# Reading a minibinder's interface with signal peptidase I

The surface that the binder covered combined β-strands with neighbouring loops, offering aromatic rings to pack against and charged side chains to pair with. It belonged to signal peptidase I from Candidatus Peribacteria, and the sequence used may be just one domain.

Target: MNNIFKGNASDTNDYQGWFLGHFLPKDSPMCSSDLEMKWGTAKAGWEREEWAPAIEQQTISILISGECVTVFPDEEVELNKPGDYVIWQNVSHSFRAISDCTLLTIRWPSID

Starting binder: GEEKYEELLKNFREQFKDKKMARKQLRIVEAELEYLEKNYPGNEEVKEEIKMLKRMRHILIIFLDDPQ

The predicted pose of the binder on its target:
Amino acid sequence: MNNIFKGNASDTNDYQGWFLGHFLPKDSPMCSSDLEMKWGTAKAGWEREEWAPAIEQQTISILISGECVTVFPDEEVELNKPGDYVIWQNVSHSFRAISDCTLLTIRWPSID
Amino acid sequence: GEEKYEELLKNFREQFKDKKMARKQLRIVEAELEYLEKNYPGNEEVKEEIKMLKRMRHILIIFLDDPQ
Repeated sequence: MNNIFKGNASDTNDYQGWFLGHFLPKDSPMCSSDLEMKWGTAKAGWEREEWAPAIEQQTISILISGECVTVFPDEEVELNKPGDYVIWQNVSHSFRAISDCTLLTIRWPSID
Repeated sequence: GEEKYEELLKNFREQFKDKKMARKQLRIVEAELEYLEKNYPGNEEVKEEIKMLKRMRHILIIFLDDPQ
């Protein structure tokens, strides 16, 4: 019966913009062990205080709007056109927003 | 183990509102992981502890304010 669900990824939630993943309530259609998804936003000039750790999950971030830079130990990747993406795994990263920006981030698996 | 992880998930929204505390915990978890993986590679006796630490690291990463 209820195999179709509509939502909005930009709605405020208790999970820092992560709207799909294993950490959501078990009775939610958005609870999944397979992947997790985040609707992320940043104001122009925002940058991480500390580098994110290297993790074994594969991560892709896709630019929805605005401009930003994803920073890796050996290179920087600028995202400046809607649809630009960067994918990474097993590497630390940082981030800075050039303008107000919005990204869709997908990581898998959500839990092994 | 699994009960501890479920407790962390249950409290995720409430316990880690302080970003500085979450970053401190993340550094602790990362240090323990580094120690275990360097000193006990492939050791079955610590394998479950490593798995739980990786899960803890993951939820801490979810909590920390990061557009990506």

The binder had 68 residues, arranged as three helices and a short tail. Every structure and binding outcome here came from computation rather than experiment. Each trial mutated the incumbent, the best design so far, and was compared with it.

## The tail and the end of helix 3

Trial 1 made one change to the binder's tail, D66P, and the predicted outcome for binding was no change. The aspartate had formed a salt bridge with target R48. Proline gave that up, but kept the packing against R48 and the backbone hydrogen bond to target K38, and added packing against target W46. The salt bridge therefore seemed replaceable. The starting design remained the incumbent.

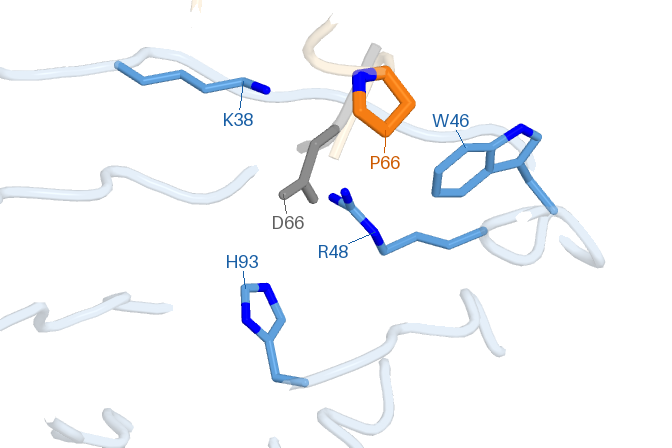
D66P near target K38, W46 and R48, with the old side chain gray, the new one orange and target residues blue, as in all close-ups. These views use one predicted model apiece and draw its polar contacts as dashes; only those that persist from model to model count as bonds in the text.

In trial 2, the model suggested that Y5A/I62M hindered recognition of the target. Binder Y5, in helix 1, had hydrogen-bonded to target H22 and packed against H22 and I111. Binder I62, in helix 3, had rested on target W18 and F23. Alanine removes a ring and hydroxyl, while methionine is more flexible than isoleucine, but without a reliable bound structure neither could be singled out.

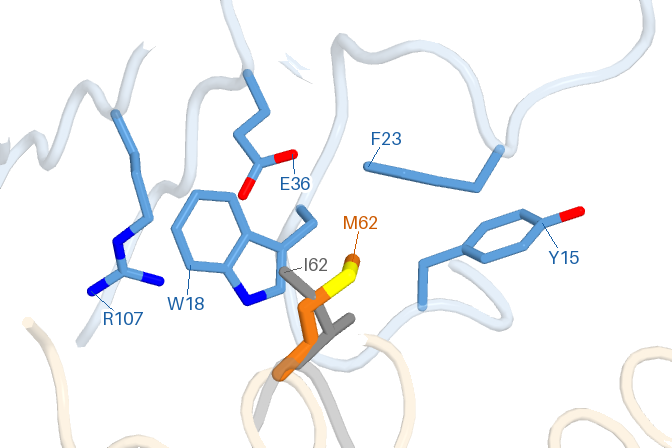
I62M with target Y15, W18, F23, E36 and R107.

In trial 3, I62L was predicted to leave the binder about as good as the incumbent. Leucine preserved the hydrophobic packing on target W18 and F23, reached target E36, and made a backbone hydrogen bond to W18. Small losses elsewhere may have offset those gains, and the mutation was not kept.

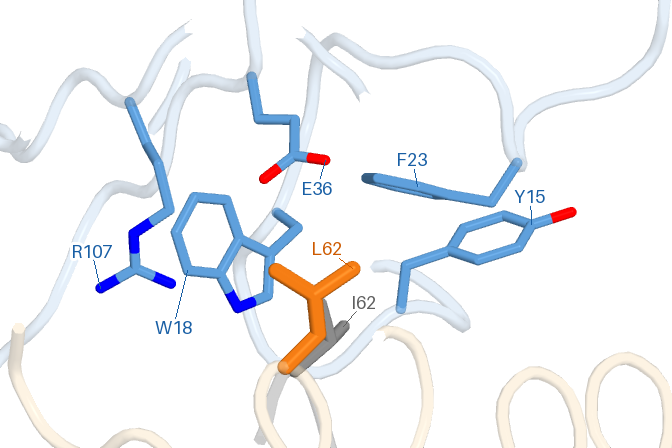
I62L among target Y15, W18, F23, E36 and R107.

The affinity of trial 4's I62H/D65N variant was predicted to sink far below the incumbent's. Histidine put a polar ring where isoleucine had met target W18 and F23. Asparagine removed a tail charge that had only grazed target Q16 and R48. The model found no dependable placement, and either mutation could have been responsible.

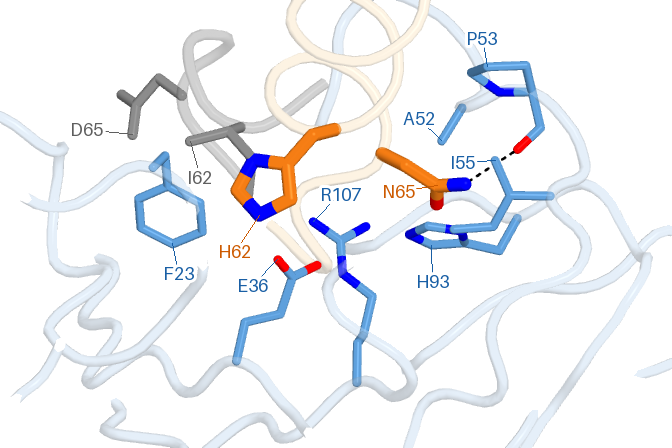
I62H and D65N with target residues including F23, E36, H93 and R107.

## Where the helices and tail met the target

Trial 5 introduced R13W/R23Q/I62L/Q68R, and the predicted outcome was an improvement. In helix 1, binder R13 had packed on target D14 and Y15 and hydrogen-bonded to Y15; tryptophan instead spread its broad ring across Y15, Q16 and F23. In helix 2, R23Q traded a salt bridge with target E49 for packing on E50. Binder L62 repeated its trial 3 contacts. At the tail's tip, Q68R left target S61, T70, W88 and F95 and made backbone hydrogen bonds with target T41.

Leucine alone had been neutral, and no single mutation could be credited. All four entered the new incumbent.

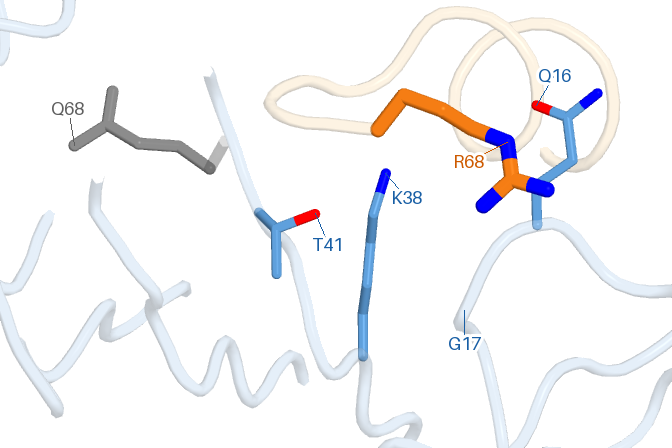
Q68R near target Q16, G17, K38 and T41, with the old binder laid onto the new pose.

In trial 6, the model suggested that D65T severely hindered recognition. In the new incumbent, binder D65 packed on target W18, made a backbone hydrogen bond to K38 and formed a salt bridge with R107. Threonine cannot supply that negative charge, and the variant had no trustworthy bound structure. Losing the carboxylate was a plausible cause, consistent with the trial that included D65N.

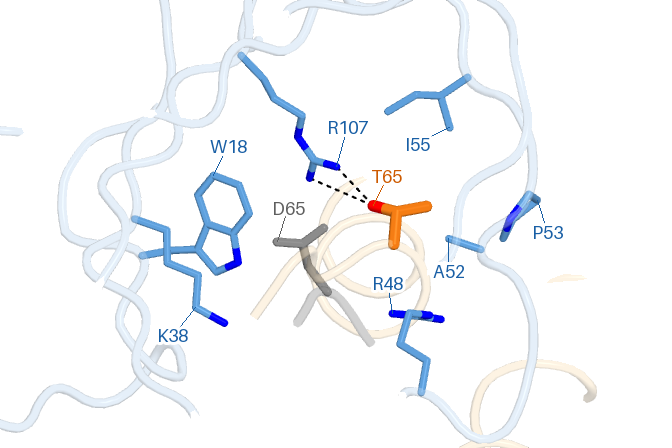
D65T with target residues including W18, K38, R48 and R107.

In trial 7, Y5E/R27E/D66P/R68Q was predicted to make a much poorer binder. Previously, binder Y5 had engaged target H22, D66 had packed on target W46, and R68 had bonded through its backbone to target T41. Binder R27, in helix 2, had lacked a steady partner. The variant could not be placed reliably, so the loss could not be divided among the removed ring, the stiffer tail and the marked shift toward negative charge.

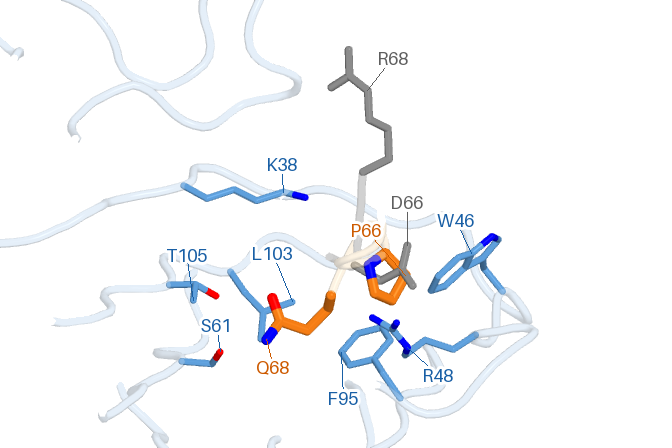
R68Q and D66P near target K38, W46, R48 and F95, with the variant laid onto the earlier design's pose.

The predicted affinity of trial 8's Y5R/F63R variant fell below the incumbent's. Binder R5 formed a salt bridge with target D112 in place of tyrosine's contacts with H22. In helix 3, R63 packed on target Q16 as phenylalanine had, while binder P67 lost touch with target T41 and A42. The new ion pair apparently did not compensate for what the two mutations removed.

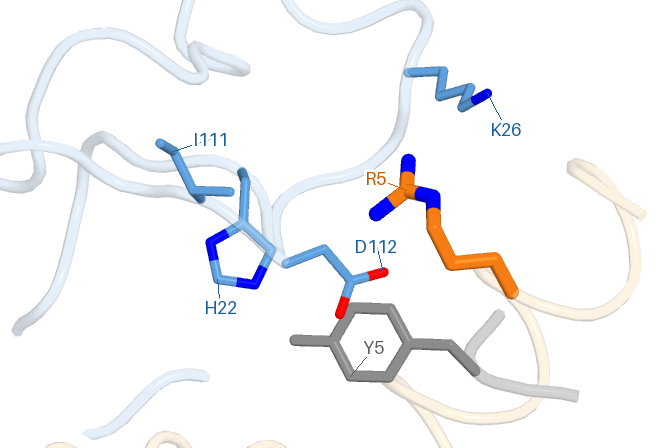
Y5R with target H22, K26, I111 and D112.

Trial 9 changed the end of helix 3 with L64R, and the predicted outcome was a steep decline. Binder L64 had made a backbone hydrogen bond to target R48, and no convincing complex emerged for the mutant. Arginine has the same backbone groups, which pointed to the side chain: it may have repelled R48 or disturbed the binder's own packing.

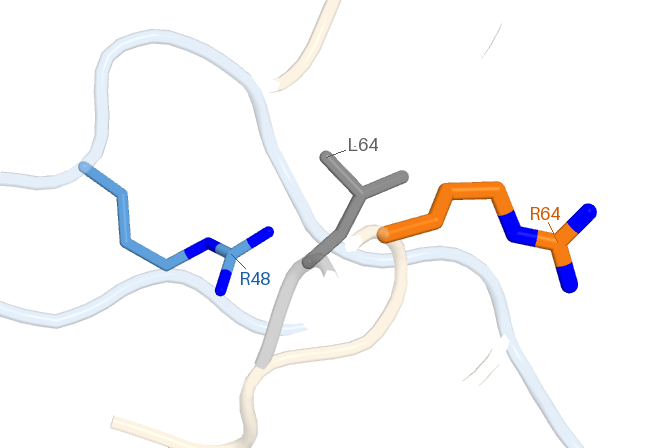
L64R beside target R48.

## Around the target's aromatic loops

In trial 10, the model suggested that K19P/I59F hindered recognition. Binder K19, in helix 2, had brushed target Q16, whereas proline made no lasting contact. In helix 3, F59 only skimmed target H22 and F23, like isoleucine before it, and binder Y5 lost its hold on H22. Proline may have strained its helix, or the bulky ring may have displaced neighbours; the trial did not separate these possibilities.

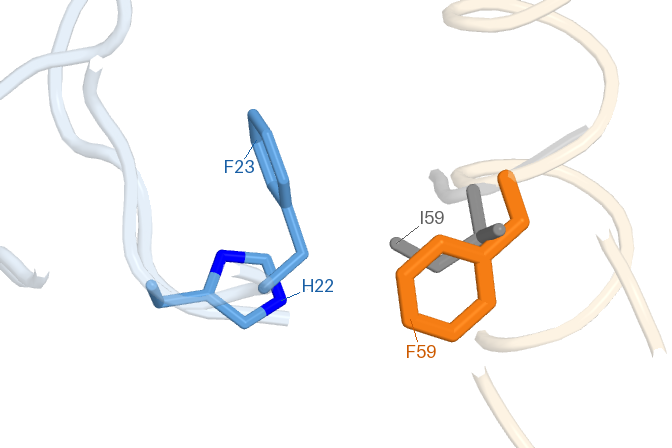
I59F near target H22 and F23.

In trial 11, W13F/D66G was predicted to give a poorer binder. Of tryptophan's partners, target Y15, Q16 and F23, the smaller ring kept only Y15. Glycine replaced aspartate's packing on target W46 with glancing contacts and probably loosened the tail. Binder H58 also lost packing on target H22 and E36.

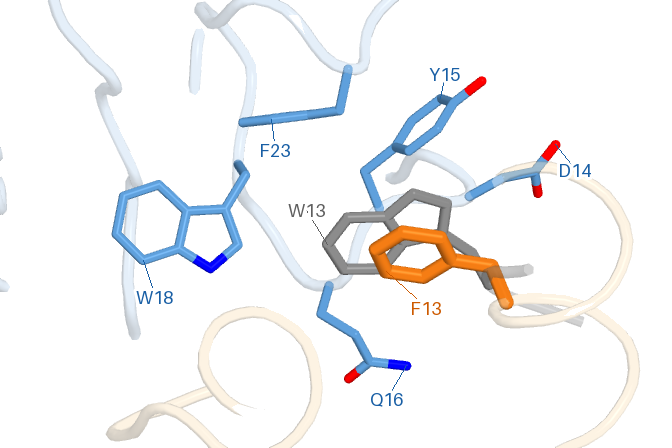
W13F with target D14, Y15, Q16, W18 and F23.

The predicted affinity of trial 12's I59V variant stayed about level with the incumbent's. Isoleucine had scarcely reached target H22 and F23, and the shorter valine had no steady contact, so there was little to lose. The incumbent stood.

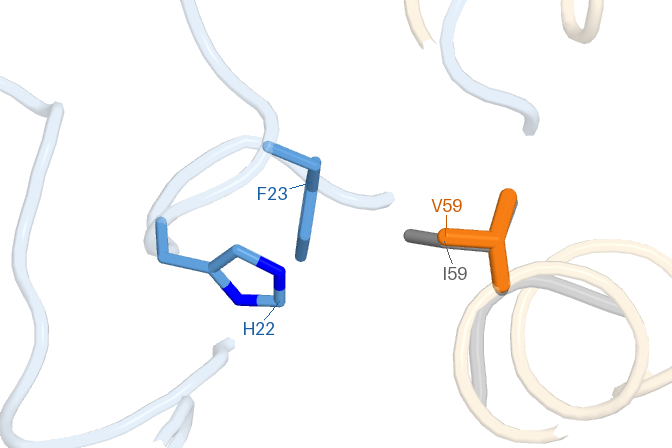
I59V near target H22 and F23.

Trial 13 made the change W13F alone, and the predicted outcome was essentially no change. Phenylalanine still packed on target Y15 and Q16, though not F23, and binder D66 gained contacts with target H93 and F95. The smaller ring thus seemed sufficient, implicating D66G, alone or in combination, in trial 11's decline. Tryptophan stayed.

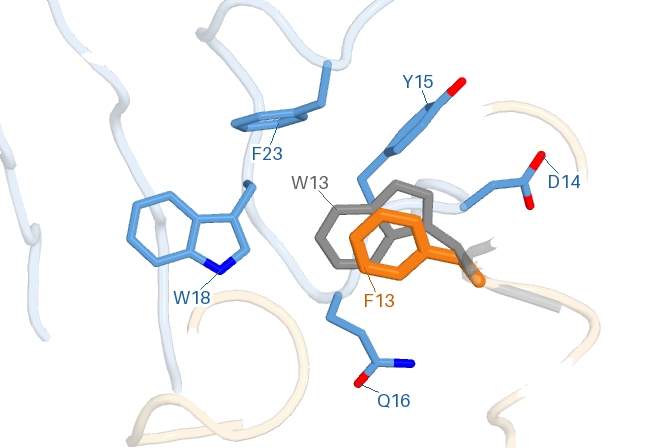
W13F beside target D14, Y15, Q16, W18 and F23.

## The tail and the rim of the interface

In trial 14, the model suggested that D66N/R68E hardly affected recognition. Binder N66 exchanged packing on target W46 for hydrogen bonds to K38 and the backbone of Q16. Binder E68 lost arginine's bonds to target T41, while binder D65 gained a salt bridge with target K38. The tail appeared able to trade one set of polar contacts for another. Neither mutation was kept.

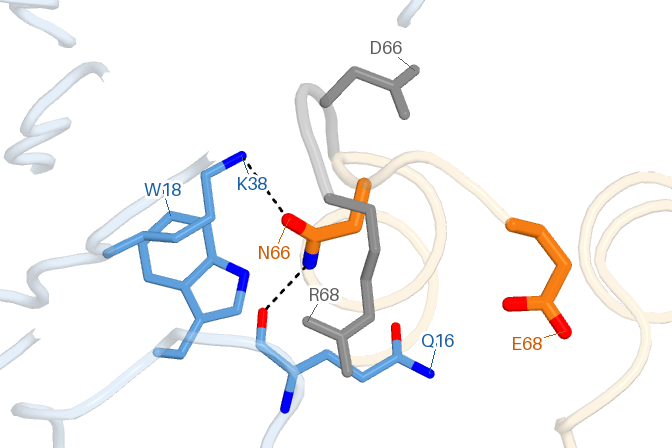
R68E and D66N near target Q16, W18 and K38, with the old binder laid onto the new pose.

In trial 15, K20E/I59L was predicted to make a better binder. Binder K20, in helix 2, had lightly touched target E49, and glutamate found no steady partner. Binder L59 grazed target F23, where isoleucine had grazed both H22 and F23. These contacts did not explain the gain, although leucine generally suits a helix better than β-branched isoleucine does. Both mutations were carried forward.

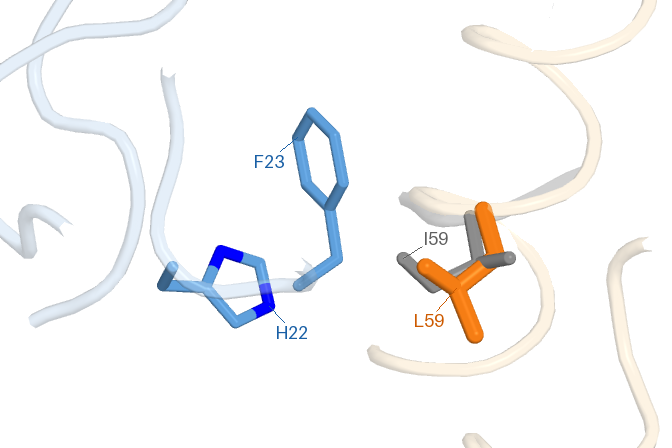
I59L near target H22 and F23.

The predicted affinity of trial 16's E20K variant rose above the incumbent's. The restored lysine again brushed target E49, and binder H58 regained packing on target E36. A positive charge plausibly suited that acidic neighbour better. The reversion was kept, and since only I59L now distinguished this design from trial 5's, leucine earned the credit for the previous gain.

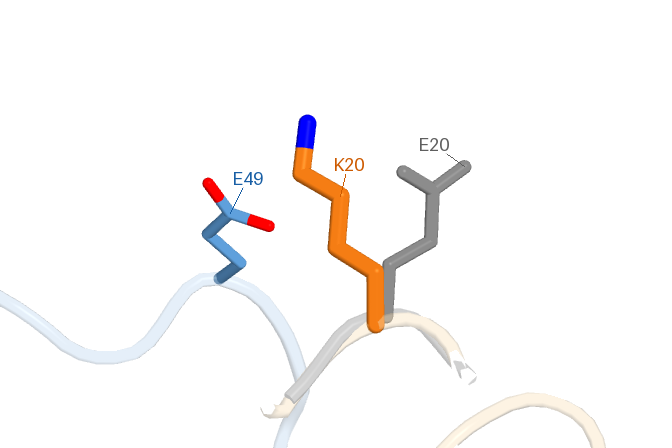
E20K beside target E49.

## The interface as a whole

The best design carried R13W/R23Q/I59L/I62L/Q68R. It was predicted to bind far better than the starting design, with a confidently modelled interface.

Final binder: GEEKYEELLKNFWEQFKDKKMAQKQLRIVEAELEYLEKNYPGNEEVKEEIKMLKRMRHLLILFLDDPR

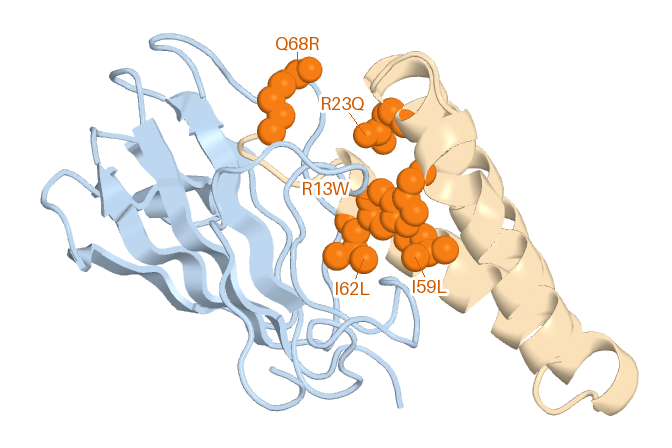
The final complex, with the target pale blue, the binder pale orange and side chains that differ from the start as orange spheres.

The predictions favored hydrophobic cover for target Y15, W18 and F23: tryptophan or phenylalanine at binder position 13, and leucine or isoleucine at 62. They also favored leucine at binder 59, despite its slight contact, and lysine over glutamate at binder 20, near target E49. Tyrosine at binder 5, against target H22, appeared worth keeping, although its unsuccessful replacements always came with other mutations.

Around the tail, the clearest predicted preferences were aspartate at binder 65, paired with target R107, and leucine at 64, beside target R48. Binder positions 66 and 68 were more tolerant. The predictions argued most directly against threonine at binder 65 and arginine at 64 and, less certainly, against glycine at 66, methionine or histidine at 62, and proline at 19 combined with phenylalanine at 59.